# Fitting an antibody to a helical face of a MerR regulator

A binder to this Bacillus MerR family transcriptional regulator faced a mixed chemical problem. The largely helical site combined leucine, methionine and phenylalanine, which favor burial, with charged and amide groups that are costly to strip of water without a polar partner.

Target sequence: MPYTLKEVMEQCQMTEDAVRYYEKIGLLPTVKRKANGHRVFSEDDKKRLLFIRCLKKTGMSLEEMKPFLSLQEQTDRLDDYSARAAKKLPRRN

Starting antibody Fv: VH: QVQLQQPGAELVKPGASVKLSCKASGYTSTIVVFHWVKQRPGHGLEWIGEIFLYKGTTNYNEKIQKKATLTADKSSSTAFMQLSSLTSEDSAVYYCARNELELSNIVWGAGTTVTVSS VL: DILLTQSPAILSVSPGERVSFSCRASQSISYMLHWYQQRTNGSPRLLIKYASTLESGIPSRFSGSGSGTDFTLSINSVESEDIANYYCQQDSSNPYTFGSGTKLEIK

A model of the two together, with the target as the first chain:
């Protein structure tokens, strides 16, 4: 489900400047654009922005965040952010 | 999985301080946050604050008079809340909760009942 | 402060019925709204996070919906073990706040 910049700003409680900055410095991969040049955010982009928001609360610097976000980019993004792929309990009965 | 251990009860005198502990055991991580929540009969649930274990960053409820000081010990995965200048209004159950990012794997302690005796 | 208003205060239903719990925020909290269950003498238990995401280990009969100011928790077929108080909670802004709760009773 695609999102506009305004929608991700509201849903992630981030400023436009923060979202643009995260794209600029590589914390958020380059976001796709429509033919009219407007950004289109994927569901994965939104989840990554929420993840960045949570990481900032820890007092972690943007440089400290990069290893965690690189793992996210590869495969199991949110599930690999701790030293032990910190997913909740596996499938339950 | 992770369990949180809190002492069951604390009896303290008015004007004193008490330091409550919340020890995580089992599978642990440093990218976690501990929350503290007060529950009194008739007053619902009140969030006191949170502490992020990674750097000790704290965020306190800005709307209540500060009585709580949050600290944590990373090596023992234990969060602490010190309550100062206790009055009868501080008599309550105090819960700690611990979660990973985005409320992942949240666990709640059984709570500590603090009784401030006159 | 963001006030979370839960209604009704008490829901009384028969086993197998569908029930819905309402939570309204005094200002938009996007979808930063979470639902907790608390049984008598128990600790809170997270059911739904971020308005609609079911927490691992929670039965699929629980669901959540809404965004902005109006949110709903639903149980599509109530079971006797669902007797509890249900609270909504927001972490959009400091202070994080809880609703006053809705008590679910089984007739």
């Amino acid at each position: 489900m695609p999102y506009t910049l305004k929608e991700v700003m509201e849903q992630c409680q981030m400023t436009e400047d923060a979202v643009r900055y995260y794209e600029k410095i590589g914390l958020l991969p380059t976001v796709k654009r429509k033919a009219n040049g407007h950004r289109v955010f994927s569901e994965d982009d939104k989840k990554r922005l929420l993840f960045i928001r949570c990481l900032k609360k820890t007092g972690m610097s943007l440089e400290e965040m990069k290893p965690f976000l690189s793992l996210q980019e590869q495969t199991d993004r949110l599930d690999d952010y701790s030293a032990r792929a910190a997913k909740k309990l596996p499938r339950r009965n | 999985q992770v369990q949180l251990q809190q002492p069951g009860a604390e009896l303290v005198k008015p004007g004193a301080s008490v330091k409550l502990s919340c020890k995580a055991s089992g599978y642990t991580s440093t990218i976690v946050v501990f929350h503290w929540v007060k529950q009194r009969p008739g007053h619902g649930l009140e969030w006191i604050g949170e502490i992020f274990l990674y750097k000790g960053t704290t965020n306190y409820n800005e709307k209540i008079q500060k009585k709580a000081t949050l600290t944590a010990d990373k090596s023992s995965s234990t969060a602490f809340m010190q309550l100062s200048s206790l009055t009868s209004e501080d008599s309550a159950v105090y819960y700690c909760a611990r979660n990973e990012l985005e409320l992942s794997n949240i666990v709640w302690g059984a709570g500590t009942t603090v009784t401030v005796s006159s | 402060d963001i006030l979370l208003t839960q209604s009704p205060a008490i829901l009384s239903v028969s086993p197998g019925e569908r029930v819905s719990f309402s939570c309204r925020a005094s200002q938009s909290i996007s979808y930063m709204l979470h639902w907790y269950q608390q049984r008598t003498n128990g600790s809170p238990r997270l059911l739904i996070k971020y308005a609609s995401t079911l927490e691992s280990g929670i039965p699929s009969r629980f669901s959540g919906s809404g965004s902005g100011t109006d949110f709903t928790l639903s149980i599509n077929s109530v079971e006797s073990e669902d007797i509890a108080n249900y609270y909504c909670q927001q972490d959009s802004s400091n202070p994080y706040t809880f609703g006053s709760g809705t008590k679910l009773e089984i007739k």

All structures and binding outcomes here were predictions, with no measured affinities behind them. A script chose the swaps, applying them in each round to the best design so far, called the reference. Numbering is sequential along each chain. Antibody residues are marked heavy or light, and unmarked residues belong to the target.

## Round 1

Light p.Tyr31Asn replaced a ring that lay against Gln11. Predicted affinity decreased, and the swap was dropped. No reliable pose emerged, though a small amide probably could not replace the ring's broad surface.

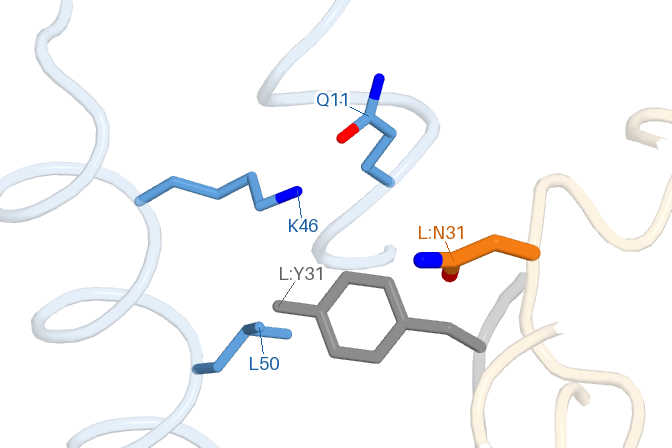
Light p.Tyr31Asn, with the old side chain gray, the new one orange, and target Gln11, Lys46 and Leu50 blue. In every panel, a dashed line is a polar contact in that particular model; the text counts only contacts that most of the models share.

## Round 2

Heavy p.Ile31Leu altered a residue touching Met60 and Phe68, while heavy p.Lys55Gln replaced a lysine that formed a salt bridge with Glu64 and a hydrogen bond to the Gly59 backbone. The modelled interface improved, and this became the reference.

In a shifted pose, heavy Leu31 met Leu55 and Phe68, heavy Gln55 lay against Thr58 and Met60, and light Asp91 gained a salt bridge to Lys57. Better hydrophobic fit or the new charge pair may have helped, but neither swap was tested alone.

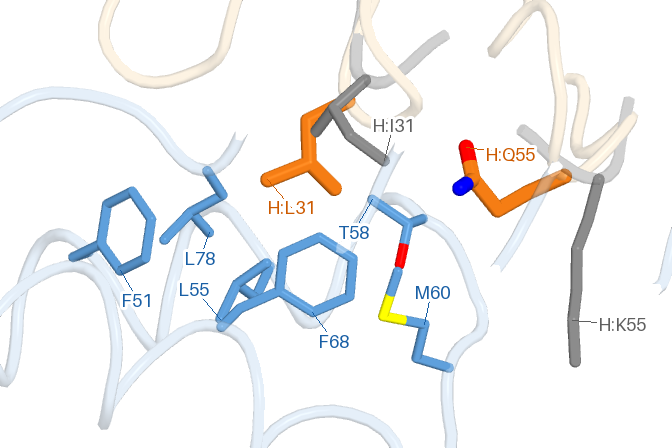
Heavy p.Lys55Gln and p.Ile31Leu near Leu55, Thr58, Met60 and Phe68, with the old binder overlaid on the new pose.

## Round 3

Heavy p.Tyr27Arg changed a residue that grazed Asp79 and Ser82. Predicted affinity held about level, so the reference stayed. The arginine found no lasting partner, suggesting that a nearby acid was not enough to secure it.

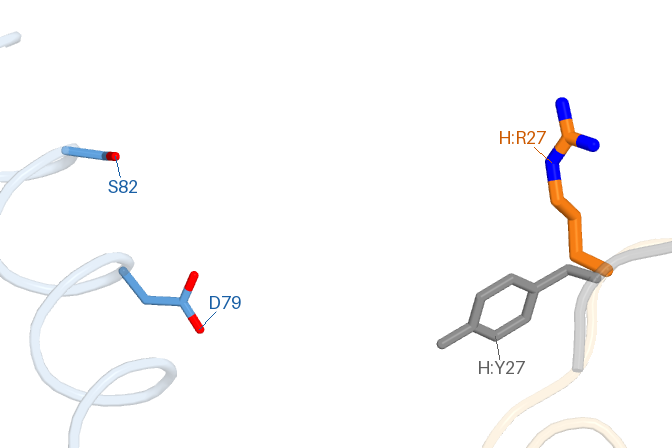
Heavy p.Tyr27Arg beside Asp79 and Ser82.

## Round 4

Light p.Met32Trp enlarged a side chain resting on Arg53. A large predicted loss ruled it out. The complex could not be placed with confidence; a rigid indole may not have fitted where flexible methionine did.

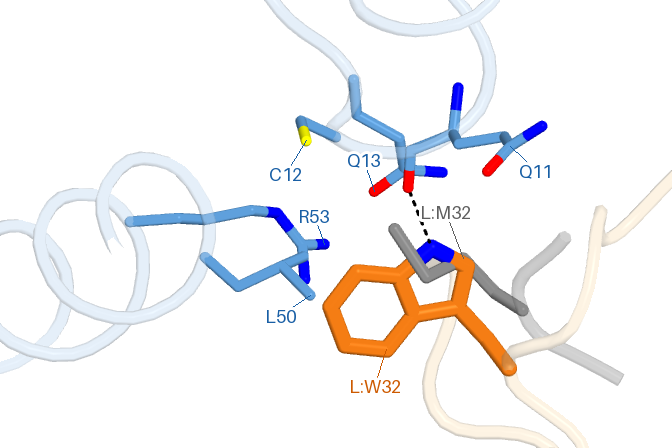
Light p.Met32Trp among Cys12, Gln13, Leu50 and Arg53.

## Round 5

Light p.Ile29Met replaced a residue that only brushed Gln13. The modelled interface was essentially no better or worse, and isoleucine stayed. Methionine made no steady contact, consistent with a peripheral position, although heavy Glu102 lost its hydrogen bond to the Phe51 backbone.

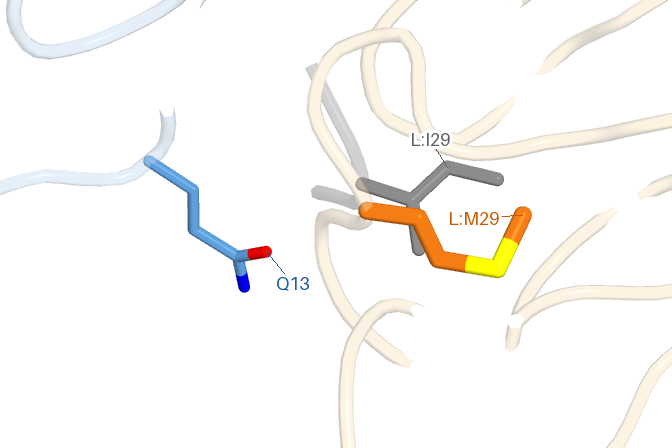
Light p.Ile29Met beside Gln13.

## Round 6

Heavy p.Tyr27Asn put a small amide where the ring skimmed Asp79 and Ser82. Predicted affinity hardly moved, leaving the reference in place. Asparagine held no stable contact, so the ring had probably contributed little.

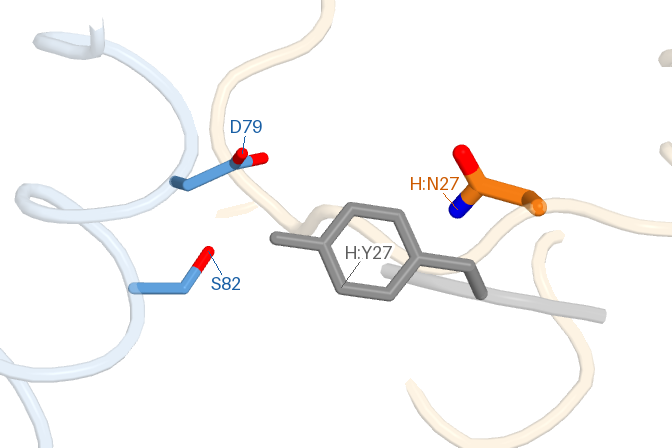
Heavy p.Tyr27Asn beside Asp79 and Ser82.

## Round 7

Heavy p.Thr30Ser, heavy p.Glu102Arg and light p.Ser28Ala came together. The threonine had touched Ala85, the glutamate had met Cys54 and Phe51 and bonded to the latter's backbone, and the serine had grazed Gln13. The result was a predicted gain, and all three were carried forward.

As the pose moved, heavy Arg102 lay against Phe51 and Asp76 and hydrogen-bonded to the Phe68 backbone. Heavy Ser30 met Asp80, while light Ala28 had no steady partner. Heavy Leu31 also reached Phe51, and light Tyr50 reached Leu50. Arginine's long stem and positive tip plausibly suited an aromatic patch bordered by acid, though its contribution was not isolated.

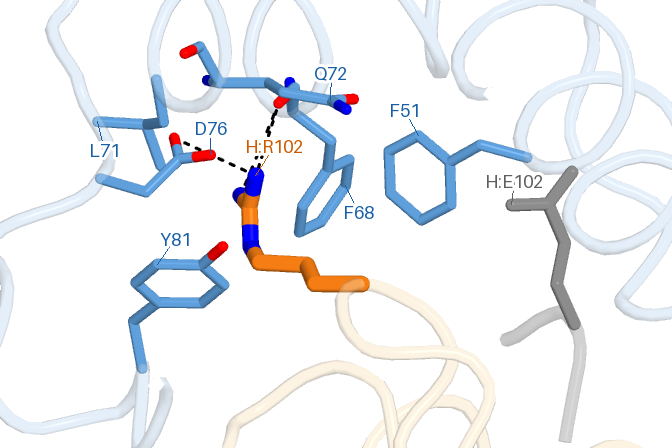
Heavy p.Glu102Arg near Phe51, Phe68 and Asp76, with the old binder overlaid on the new pose.

## Round 8

Heavy p.Tyr27Arg returned, with the tyrosine now resting on Asp79. There was no appreciable predicted gain or loss, and the swap was not kept. Arginine merely brushed Ser82 in a shifted pose, again suggesting that little depended on this position.

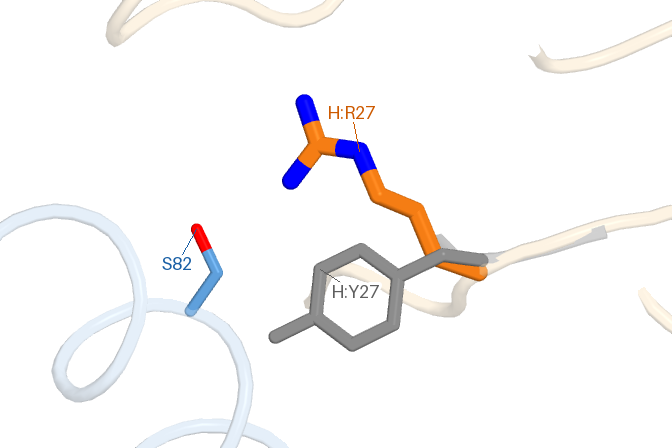
Heavy p.Tyr27Arg near Ser82, with the old binder overlaid on the new pose.

## Round 9

Heavy p.Phe52Tyr added a hydroxyl to a ring seated against Lys57 and Thr58. The modelled interface deteriorated sharply, so phenylalanine remained. Tyrosine kept both neighbors, but the pose shifted, parting heavy Leu31 from Phe51 and breaking the bond from heavy Arg102 to Phe68. Accommodating the hydroxyl may have disturbed the wider fit.

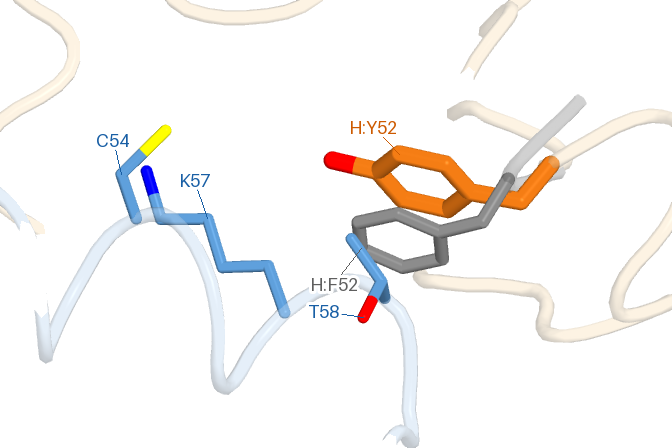
Heavy p.Phe52Tyr beside Cys54, Lys57 and Thr58.

## Round 10

Heavy p.Leu101Val shortened a residue touching Phe51 and Cys54. Light p.Asp91Tyr replaced the acid that paired with Lys57 and made a backbone hydrogen bond to Arg53. Predicted affinity decreased greatly, and both were discarded.

Heavy Val101 kept the same partners, and light Tyr91 kept the backbone bond. Lys57 paired with heavy Glu50 instead. Loss of the original salt bridge, added aromatic bulk or looser packing could each have been responsible.

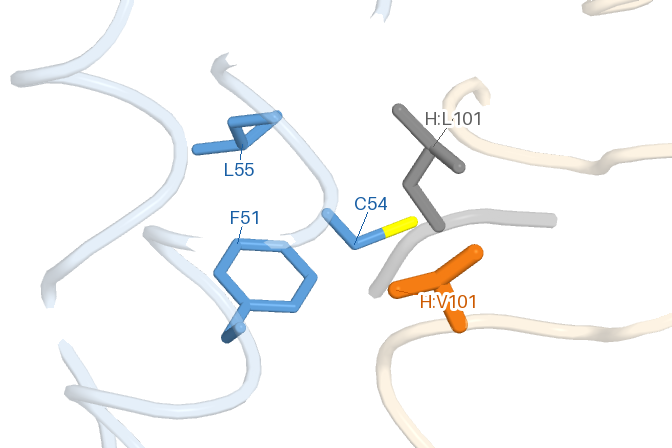
Heavy p.Leu101Val beside Phe51, Cys54 and Leu55.

## Round 11

Heavy p.Thr28Ser changed a residue in marginal contact with Asp79, and light p.Ser92Arg changed one hydrogen-bonded to Gln13. A predicted loss followed, and the reference stood. Heavy Ser28 grazed the target's Arg92. Light Arg92 both bonded to Gln13 and leaned on it, while light Met32 lost that neighbor. Crowding was possible, but the contacts gave no clear explanation.

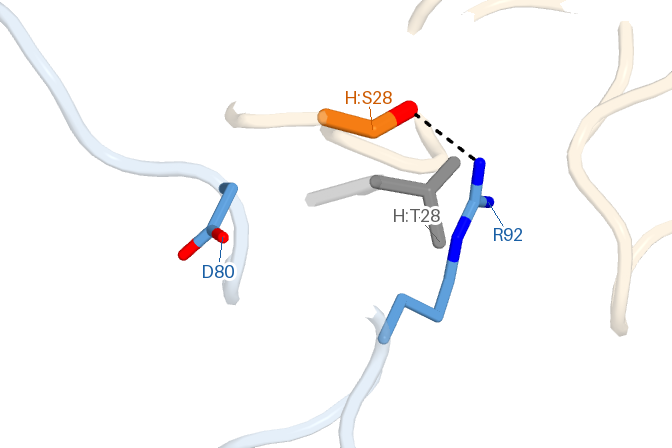
Heavy p.Thr28Ser near the target's Asp80 and Arg92.

## Round 12

Heavy p.Leu103Tyr altered a residue with no steady target contact. Predicted affinity increased, making this the reference.

The tyrosine had no steady contact either, but the pose changed. Heavy Phe52 and heavy Tyr54 settled on Met60, and the latter also reached Phe68, while some packing at Lys57 and Thr58 was given up. The benefit was probably indirect, perhaps a change in loop shape that brought these rings over the hydrophobic patch.

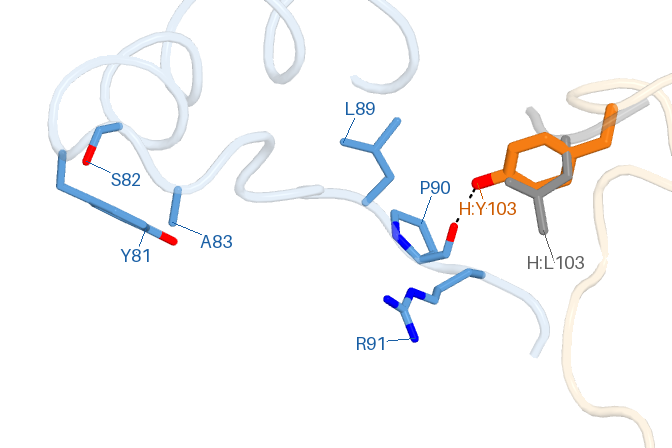
Heavy p.Leu103Tyr with Tyr81, Ser82, Leu89 and Pro90.

## Round 13

Heavy p.Leu31Val trimmed a side chain lying on Phe51 and Phe68, and light p.Ile29Val trimmed one skimming Gln13. The modelled interface deteriorated, and neither was retained. Both valines kept those contacts, and heavy Val31 added Leu55, yet heavy Phe52 and heavy Tyr54 lost their newly gained packing. The shorter heavy side chain may have reseated the antibody less favorably, although the swaps were not separated.

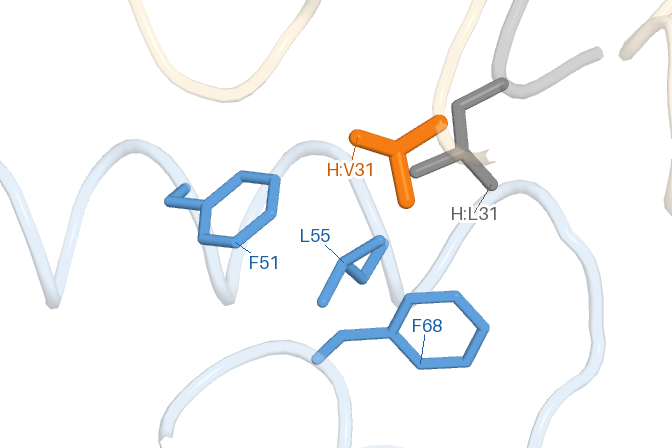
Heavy p.Leu31Val among Phe51, Leu55 and Phe68.

## Round 14

Heavy p.Tyr103Leu reverted a residue without a steady partner, while light p.Tyr31Ser removed a ring covering Glu10 and Gln11. Predicted affinity decreased, so the reference was unchanged. Heavy Leu103 still lacked a partner, light Ser31 scarcely reached the ring's former neighbors, and the aromatic packing gained in round 12 disappeared. Earlier single swaps at these positions suggested that both contributed.

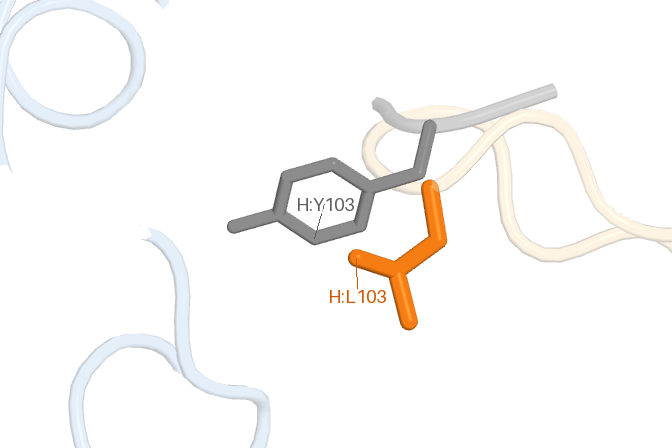
Heavy p.Tyr103Leu, with the old binder overlaid on the new pose and no target residue close enough to draw.

## Round 15

Heavy p.Tyr103Arg accompanied light p.Ser30Phe and light p.Tyr50Ser. Heavy Tyr103 had no lasting contact, light Ser30 bonded to the Glu10 backbone, and light Tyr50 rested on Leu50. The predicted loss was large, and all three were rejected.

Heavy Arg103 formed a salt bridge with Asp76, and light Phe30 met Glu10 and Gln13. However, the backbone bond, light Tyr50's hold on Leu50 and the aromatic packing from round 12 were gone, which probably outweighed the new contacts.

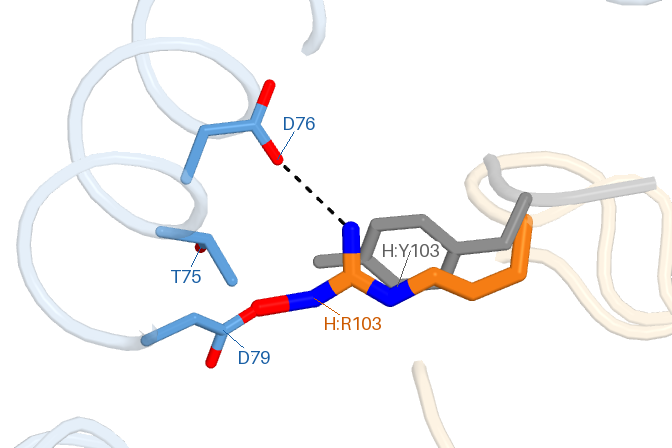
Heavy p.Tyr103Arg near Thr75, Asp76 and Asp79, with the old binder overlaid on the new pose.

## What the predictions favored

The best design came from round 12 and showed a large predicted gain over the start, with a confidently modelled interface. It carried heavy p.Thr30Ser, p.Ile31Leu, p.Lys55Gln, p.Glu102Arg and p.Leu103Tyr, plus light p.Ser28Ala.

Final sequence: VH: QVQLQQPGAELVKPGASVKLSCKASGYTSSLVVFHWVKQRPGHGLEWIGEIFLYQGTTNYNEKIQKKATLTADKSSSTAFMQLSSLTSEDSAVYYCARNELRYSNIVWGAGTTVTVSS VL: DILLTQSPAILSVSPGERVSFSCRASQAISYMLHWYQQRTNGSPRLLIKYASTLESGIPSRFSGSGSGTDFTLSINSVESEDIANYYCQQDSSNPYTFGSGTKLEIK

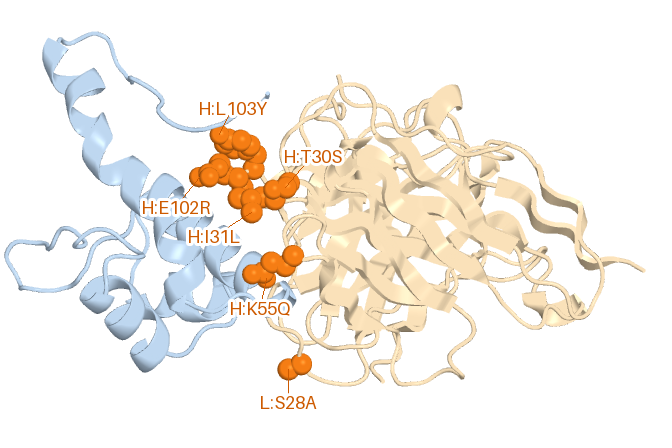
The final complex, with the target pale blue, the binder pale orange and side chains that differ from the start as orange spheres.

The predictions favored a hydrophobic cover for Phe51, Cys54, Met60 and Phe68, supplied by heavy Leu31, heavy Leu101 and the rings of heavy Phe52 and heavy Tyr54. Heavy Tyr103 appeared to support it indirectly. Polar partners bordered that cover: heavy Arg102 for the Phe68 backbone, light Asp91 for Lys57, light Ser30 for the Glu10 backbone and light Ser92 for Gln13. Aromatic light Tyr31 and flexible light Met32 suited the stretch from Glu10 to Gln13.

Swaps at heavy position 27 made little predicted difference. Single swaps argued against a ring hydroxyl at heavy 52, tryptophan at light 32 and a small amide at light 31. Combined swaps cautioned, less specifically, against shortening the contacting leucines or replacing the light chain's small polar partners with bulky residues.